Editing a nanobody against a peptidase C39-like domain-containing protein

The target is a peptidase C39-like domain-containing protein, possibly just one domain of it: MTGVNMRFEFYNENPAGRNVGDCTVRAISKALGQSWDATYWNLCIEGNLLKDMPSSNAVWGAYLRRQGFERDIVRDDMSVADFATENPHGTYILALSGHVVCVQDSIIYDTWDSGNEIVLYYWMKED

The starting nanobody, numbered sequentially rather than by an antibody scheme, is: EVQLVESGGGLVQAGGSLRLSCVASGIDVDDAYMAWYRQPPGNERDWVATIFGGIKPYADSVKGRFTVSRDNAKNTLYLQMNSLEPEDTATYYCWDYLTNIWGQGTLVTVSS

Predicted complex (target, then binder):
């Protein structure tokens, strides 16, 4: 028995098809419905404003706050899969140890099934 | 108060050219991080180009055909659009990063 993993969907919109350290660009581009390139340049703008690396938590967090997202915490030891199950509607950007992933309408969008990874905190935007 | 006003849209034949203007007030275009987006009829808003210091990145679909520029004396951002195609038909918006303010948009229709 084989089938599509309804909780996980492979997602990589890097224009060169590369799988590099671009998880923040990837997750945010999915969450905003925004191209990889537009997301990359907006993170570069925010990084330049804060004089920090575009991939740093301070930079991509500040970018999300400008876009109307708010950060919140989760219970201890909550996995990405648990989060997706408990939050079946909406768009979320989850911070993991060394990684960032988008969960949208119960689906984990990543380059691998990160469902067993532990959520540190998340960003969401009502409407 | 920040305000962005686009103009210069209209009907143009495929292969033609148009220049869009975005007049800003309440911000200084010279120091701004600004972009052009477009929204094709019935579709989501797509990124077109950014102006960010001396850097002017473009979406792949418009590279070589569109040029972003600014005139600091007129506090105006421009989008020069050449070799227009029917797929370029959209409402074009300018946007300021720091304030997250959008203009009202200007409609460009490219006929075949």
């Amino acid at each position: 028995m084989t089938g599509v993993n309804m909780r996980f969907e492979f997602y990589n919109e890097n224009p060169a098809g590369r799988n590099v350290g671009d998880c923040t660009v990837r997750a945010i581009s999915k969450a905003l419905g925004q191209s990889w390139d537009a997301t990359y340049w907006n993170l570069c703008i925010e990084g330049n404003l804060l004089k920090d690396m575009p991939s740093s938590n301070a930079v991509w967090g500040a970018y999300l706050r400008r876009q109307g997202f708010e950060r919140d915490i989760v219970r201890d030891d909550m996995s990405v899969a648990d989060f997706a199950t408990e939050n079946p509607h909406g768009t979320y950007i989850l911070a993991l140890s060394g990684h960032v992933v988008c969960v949208q309408d119960s689906i984990i969008y990543d380059t691998w099934d990160s469902g067993n990874e532990i959520v540190l905190y998340y960003w969401m935007k009502e409407d | 108060e920040v305000q962005l006003v686009e103009s210069g849209g209209g009907l143009v034949q495929a292969g033609g050219s148009l220049r869009l203007s975005c007049v800003a007030s309440g911000i200084d275009v010279d120091d701004a991080y600004m972009a052009w987006y477009r929204q094709p009829p019935g579709n989501e808003r797509d990124w077109v180009a950014t102006i960010f210091g001396g850097i002017k990145p473009y979406a792949d679909s418009v590279k070589g055909r569109f040029t972003v520029s600014r005139d600091n004396a007129k506090n105006t951002l421009y989008l020069q659009m050449n070799s227009l195609e029917p797929e370029d038909t959209a409402t074009y918006y300018c946007w300021d990063y720091l304030t997250n303010i959008w203009g009202q948009g200007t409609l460009v229709t490219v006929s075949s």

All structures and binding outcomes here are computed predictions, and none has been measured.

What happens when the starting design, the first parent, takes the edits T50N, W95N, Y97Q and L98Y? Result: the modelled interface deteriorates sharply, and the mutant has no reliable placement. In the parent, Trp95 rests on target Asn42, while Tyr97 lies against target Asn42, Ile45, Glu46, Leu49, Tyr63 and Arg66. Trading both rings for small polar groups probably removes much of that packing, though no edit is tested alone.

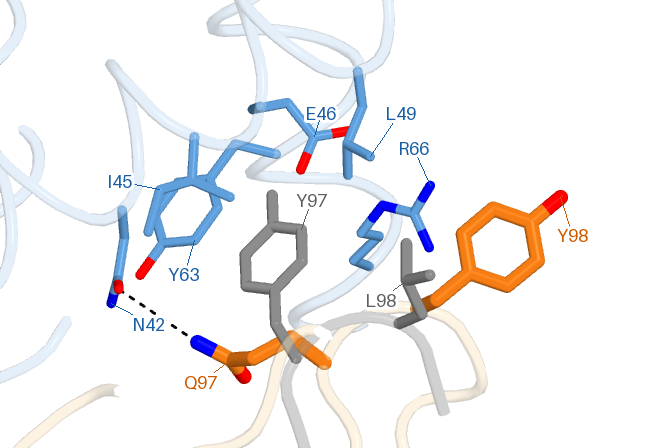
Y97Q and L98Y near target Ile45, Glu46, Leu49 and Arg66, with old side chains gray, new ones orange and target residues blue. Here and below, any dashes link polar atoms that lie close in one sampled model; some don't hold up in repeat predictions, and the text doesn't count them.

How does the same parent respond to D28T, V29D, Y97F and L98I? Result: these edits are predicted to strengthen binding, and the mutant becomes the parent. Phe97 in CDR3 keeps the tyrosine's packing without its hydrogen bond to target Glu46. Ile98 stays against target Leu49 and adds a backbone hydrogen bond to Arg66. Binder Tyr37 gains a hydrogen bond to target Gln34, while binder Tyr33 loses one to Asn48. Positions 28 and 29 make no lasting contact, and the credit cannot be divided.

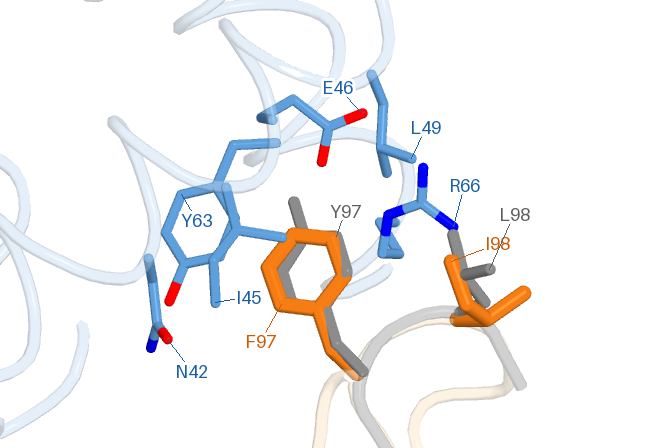
Y97F and L98I near target Ile45, Glu46, Leu49 and Arg66.

What do Y33L, I55M, F97L and N100K do together? Result: predicted binding weakens greatly, with no dependable bound arrangement. The mutant gives up the Tyr33 ring, which covered target Ile45 and Leu49, along with the Phe97 ring. It also replaces Asn100, which hydrogen-bonded to the backbone of target Arg66. Leucine may be a poor substitute for a broad, flat ring here.

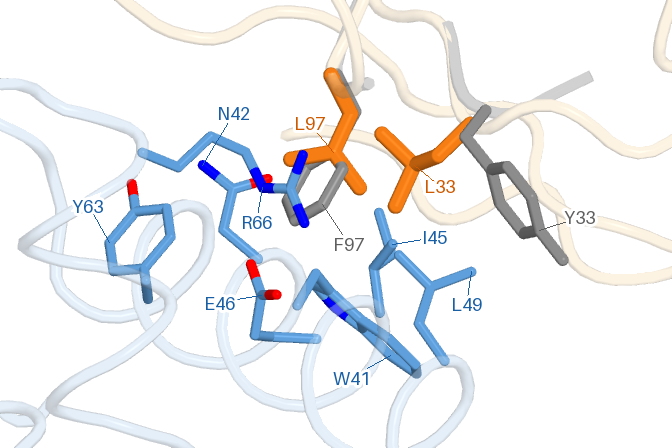
F97L and Y33L, overlaid on the parent's pose, near target Ile45, Leu49 and Tyr63.

What follows from D31L, A32N, G54E and I98L? Result: the modelled interface improves, so this mutant is the new parent. Binder positions 31, 32 and 54 have no persistent target contact before or after. Leu98 keeps the backbone hydrogen bond to target Arg66 but leaves Leu49. These contacts do not explain the gain.

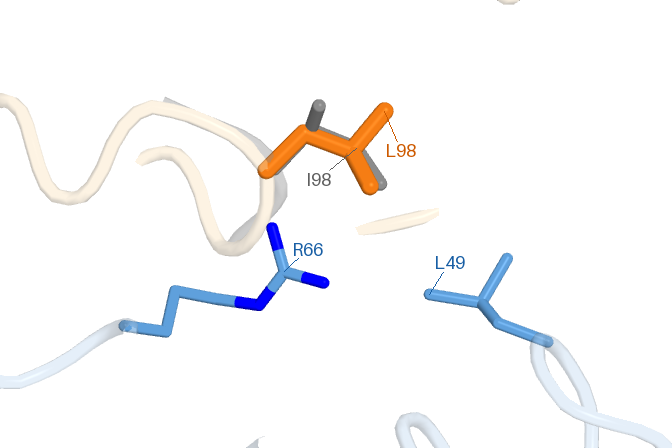
I98L beside target Leu49 and Arg66.

What does F52L alone do in CDR2? Result: it is predicted to weaken binding. Phe52 lay against target Trp41, Cys44, Ile45 and Asn48, and leucine no longer reaches Trp41. Binder Leu98 regains target Leu49, but the Tyr37 hydrogen bond to target Gln34 disappears. Ring-to-ring packing with the tryptophan probably matters.

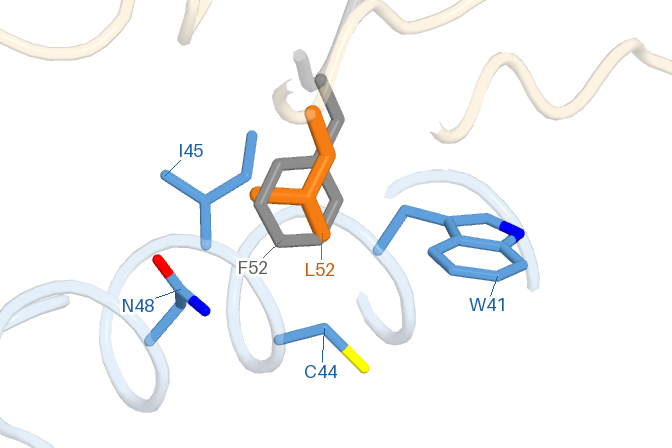
F52L among target Trp41, Cys44, Ile45 and Asn48.

And P57I, further along CDR2? Result: the modelled interface deteriorates. Isoleucine touches target Trp41 as proline did, but binder Ile55 loses that tryptophan, and binder Phe52 loses target Cys44 and Asn48. Proline's compact, rigid ring may keep its neighbours in position.

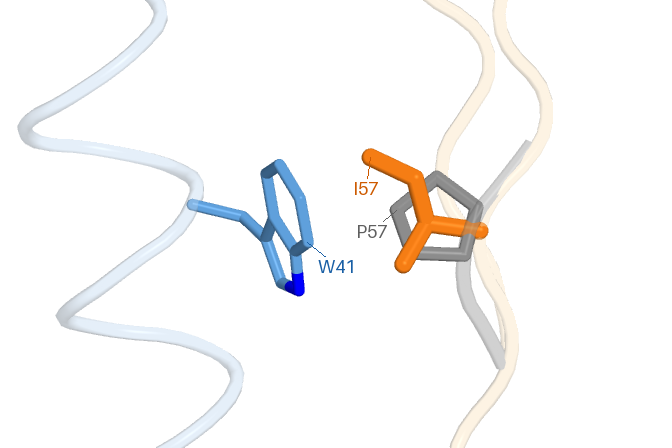
P57I beside target Trp41.

How does the parent fare with Y33F, T50R, F97W and L98F? Result: a large loss of predicted binding, with no trustworthy pose. Binder Thr50 only grazed target Ile45, and arginine puts a long, charged chain beside that nonpolar residue. Tryptophan may also overfill the site that held Phe97, but neither explanation is isolated.

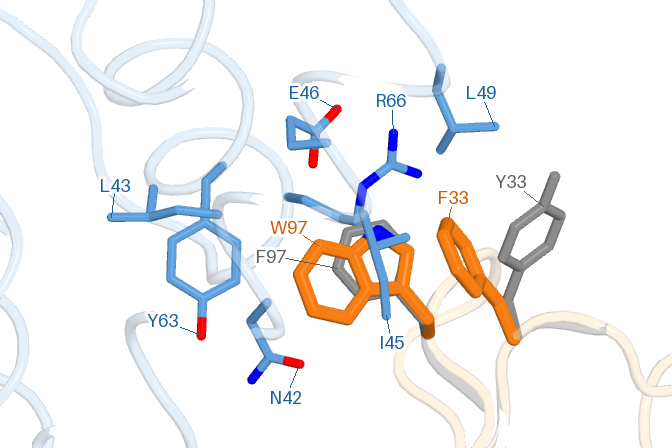
F97W and Y33F, overlaid on the parent's pose, near target Ile45, Leu49 and Tyr63.

What about T50K, I55D, P57S and N100H? Result: the modelled interface deteriorates severely, and the nanobody finds no convincing position. Binder Ile55 and Pro57 both lay on target Trp41, and their polar replacements probably cover its ring poorly. The mutant also brings a charge near target Ile45 and replaces the asparagine that bonded to the backbone of target Arg66.

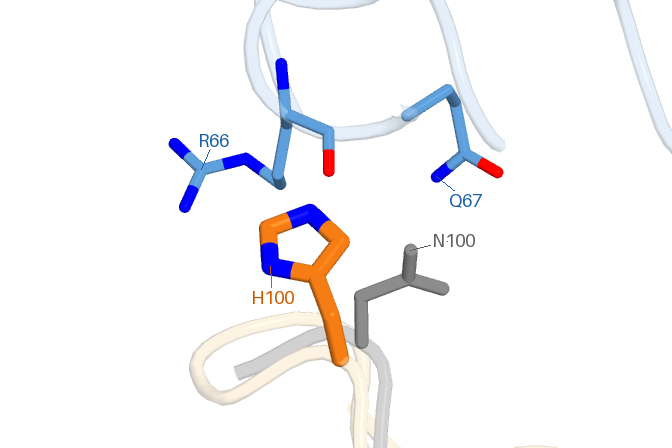
N100H, overlaid on the parent's pose, near target Arg66 and Gln67.

Where do F52Y, I55Q, P57N and L98N lead? Result: they are predicted to weaken binding greatly, leaving the pose uncertain. The binder's Phe52, Ile55 and Pro57 formed a nonpolar cluster on target Trp41, and each now carries a polar group. Such groups are costly to bury without hydrogen-bond partners, a plausible cause, although the edit at 98 may contribute.

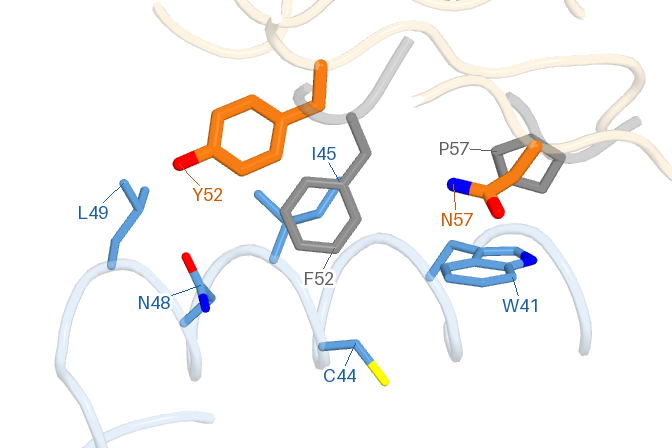
F52Y and P57N near target Trp41, Cys44, Ile45 and Asn48.

What is the effect of P57F by itself? Result: the modelled interface deteriorates by a wide margin. Phe57 touches target Trp41, but binder Phe52 and Ile55 both lose it. As with isoleucine, a larger residue seems to keep its own contact at its neighbours' expense.

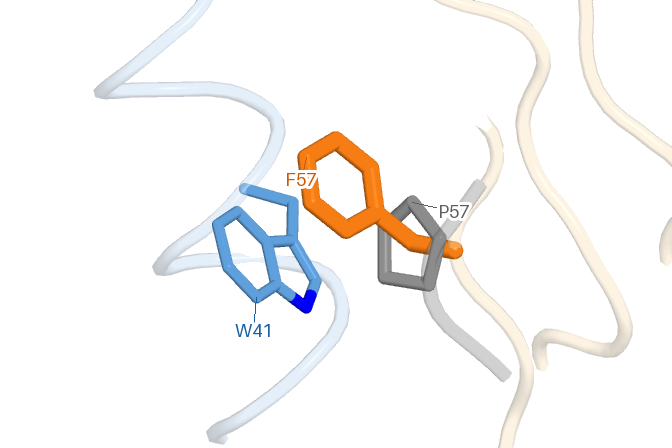
P57F beside target Trp41.

What comes of T50M, F52L, I55F and F97Y? Result: predicted binding is much weaker. Met50 reaches target Trp41 and Ile45, Phe55 keeps Trp41, and Tyr97 restores the hydrogen bond to target Glu46. However, Leu52 retains only target Ile45, and binder Tyr37 loses target Gln34. F52L was unfavorable alone, so it probably explains part of the decline.

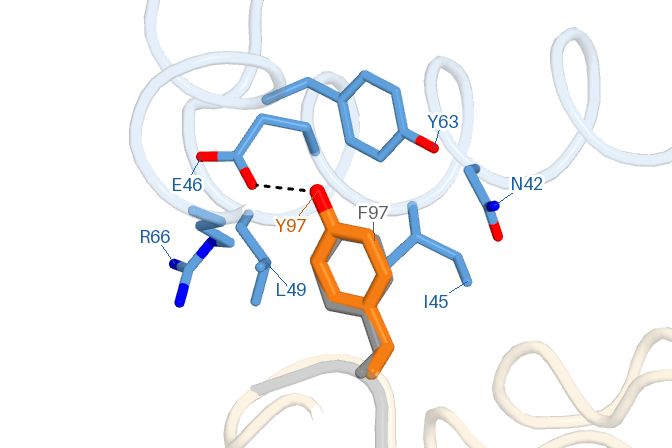
F97Y near target Asn42, Glu46, Tyr63 and Arg66.

How does L98E affect the complex? Result: it is predicted to weaken binding. Glu98 keeps the backbone hydrogen bond to target Arg66 and touches Leu49, but no salt bridge appears. Binder Tyr33 regains its hydrogen bond to target Asn48, while binder Tyr37 loses its bond to Gln34. A charge against leucine may be costly, though these mixed changes leave the cause unclear.

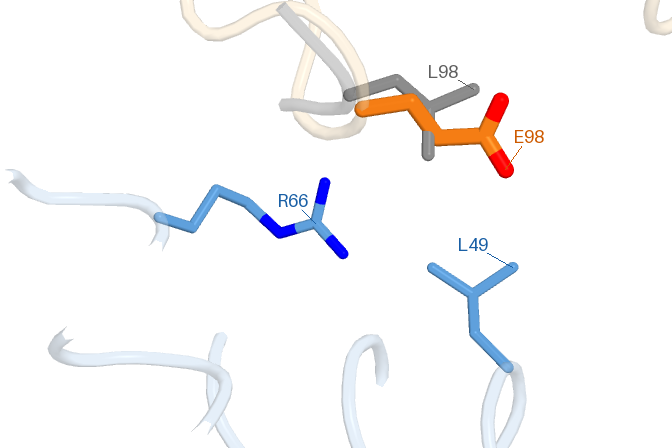
L98E beside target Leu49 and Arg66.

What does F97I change on its own? Result: the modelled interface deteriorates greatly. Phenylalanine's extensive packing shrinks to glancing contact with target Asn42, Ile45 and Arg66, and Glu46, Leu49 and Tyr63 are lost. Being nonpolar is apparently not enough, since the short, branched chain lacks the ring's reach.

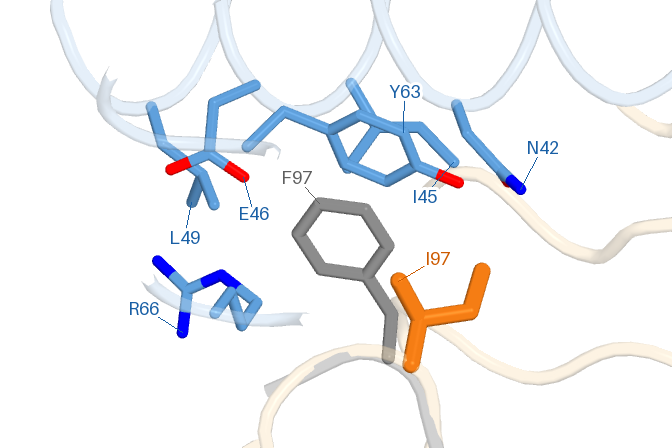
F97I near target Asn42, Ile45, Tyr63 and Arg66.

How does Y33H play out in CDR1? Result: the modelled interface is essentially unchanged, and the parent is kept. Histidine still rests on target Ile45 but lets go of Leu49, suggesting that a smaller, more polar ring can serve here.

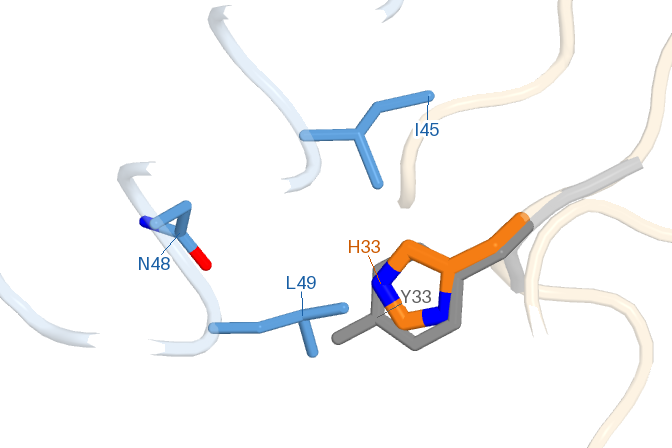
Y33H near target Ile45, Asn48 and Leu49.

What happens with Y33F, F52G, P57A and F97I? Result: predicted binding weakens sharply, and no reliable pose emerges. F97I was already very unfavorable alone. Glycine and alanine also remove much of the binder surface that covered target Trp41, probably compounding the loss.

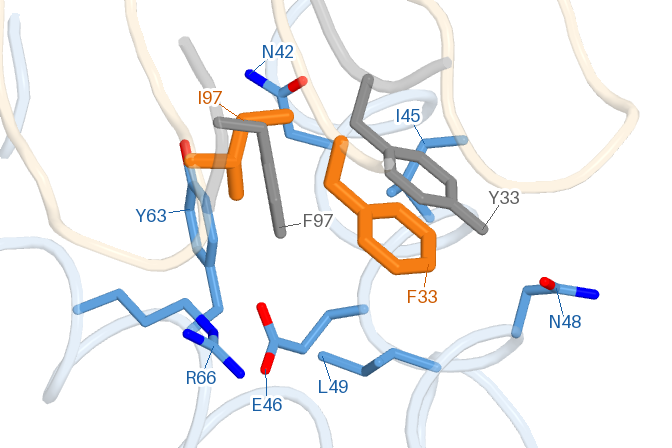
F97I and Y33F near target Ile45, Leu49, Tyr63 and Arg66.

What does G53L do in CDR2? Result: the modelled interface improves, and the edit is kept. Glycine made no lasting target contact, whereas leucine brushes target Asn48. So light a touch hardly explains the gain, and leucine may also restrict the loop beside binder Phe52.

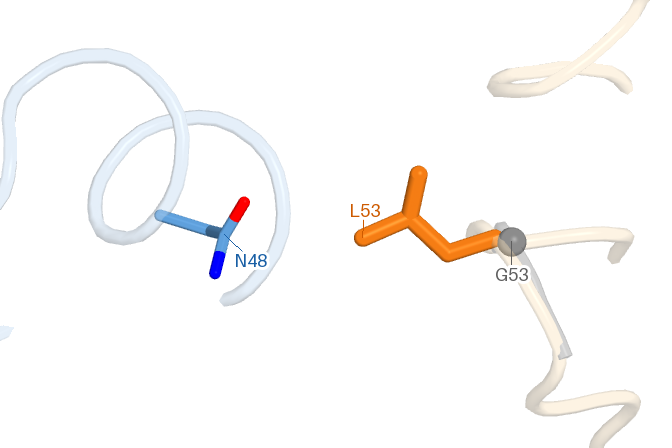
G53L beside target Asn48.

This mutant is the best design overall, with a confidently modelled interface and much stronger predicted binding than the start. It carries D28T, V29D, D31L, A32N, G53L, G54E and Y97F, with position 98 back to leucine.

Its sequence is: EVQLVESGGGLVQAGGSLRLSCVASGITDDLNYMAWYRQPPGNERDWVATIFLEIKPYADSVKGRFTVSRDNAKNTLYLQMNSLEPEDTATYYCWDFLTNIWGQGTLVTVSS

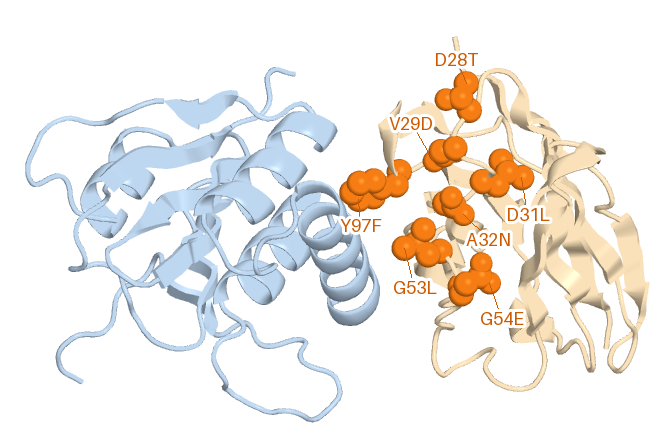
The whole final complex, with the target pale blue, the binder pale orange and side chains that differ from the start as orange spheres.

The predictions favor a binder that covers the target's mostly helical site with well-fitted rings and nonpolar side chains. Position 97 wants a six-membered aromatic ring spanning target Asn42, Ile45, Glu46, Leu49, Tyr63 and Arg66, and a hydrogen bond to Glu46 appears dispensable. Around target Trp41, the favored set is Phe52, Ile55 and compact Pro57, with leucine at 53 near target Asn48. Position 33 accepts tyrosine or histidine against target Ile45, and leucine is preferred to glutamate at 98, which makes a backbone hydrogen bond to target Arg66.

The binder's Trp95 on target Asn42, framework Trp47 on Asp37, Ala38 and Trp41, and Tyr37 bonded to Gln34 complete the interface, though none was edited alone. Binder Asp60 remains near the like charge of target Asp37, with untested effect. The predictions argue against losing the ring at 52 or 97 and against enlarging 57. More tentatively, since the evidence comes from combined edits, they disfavor polar residues around target Trp41 and long, charged ones at binder position 50.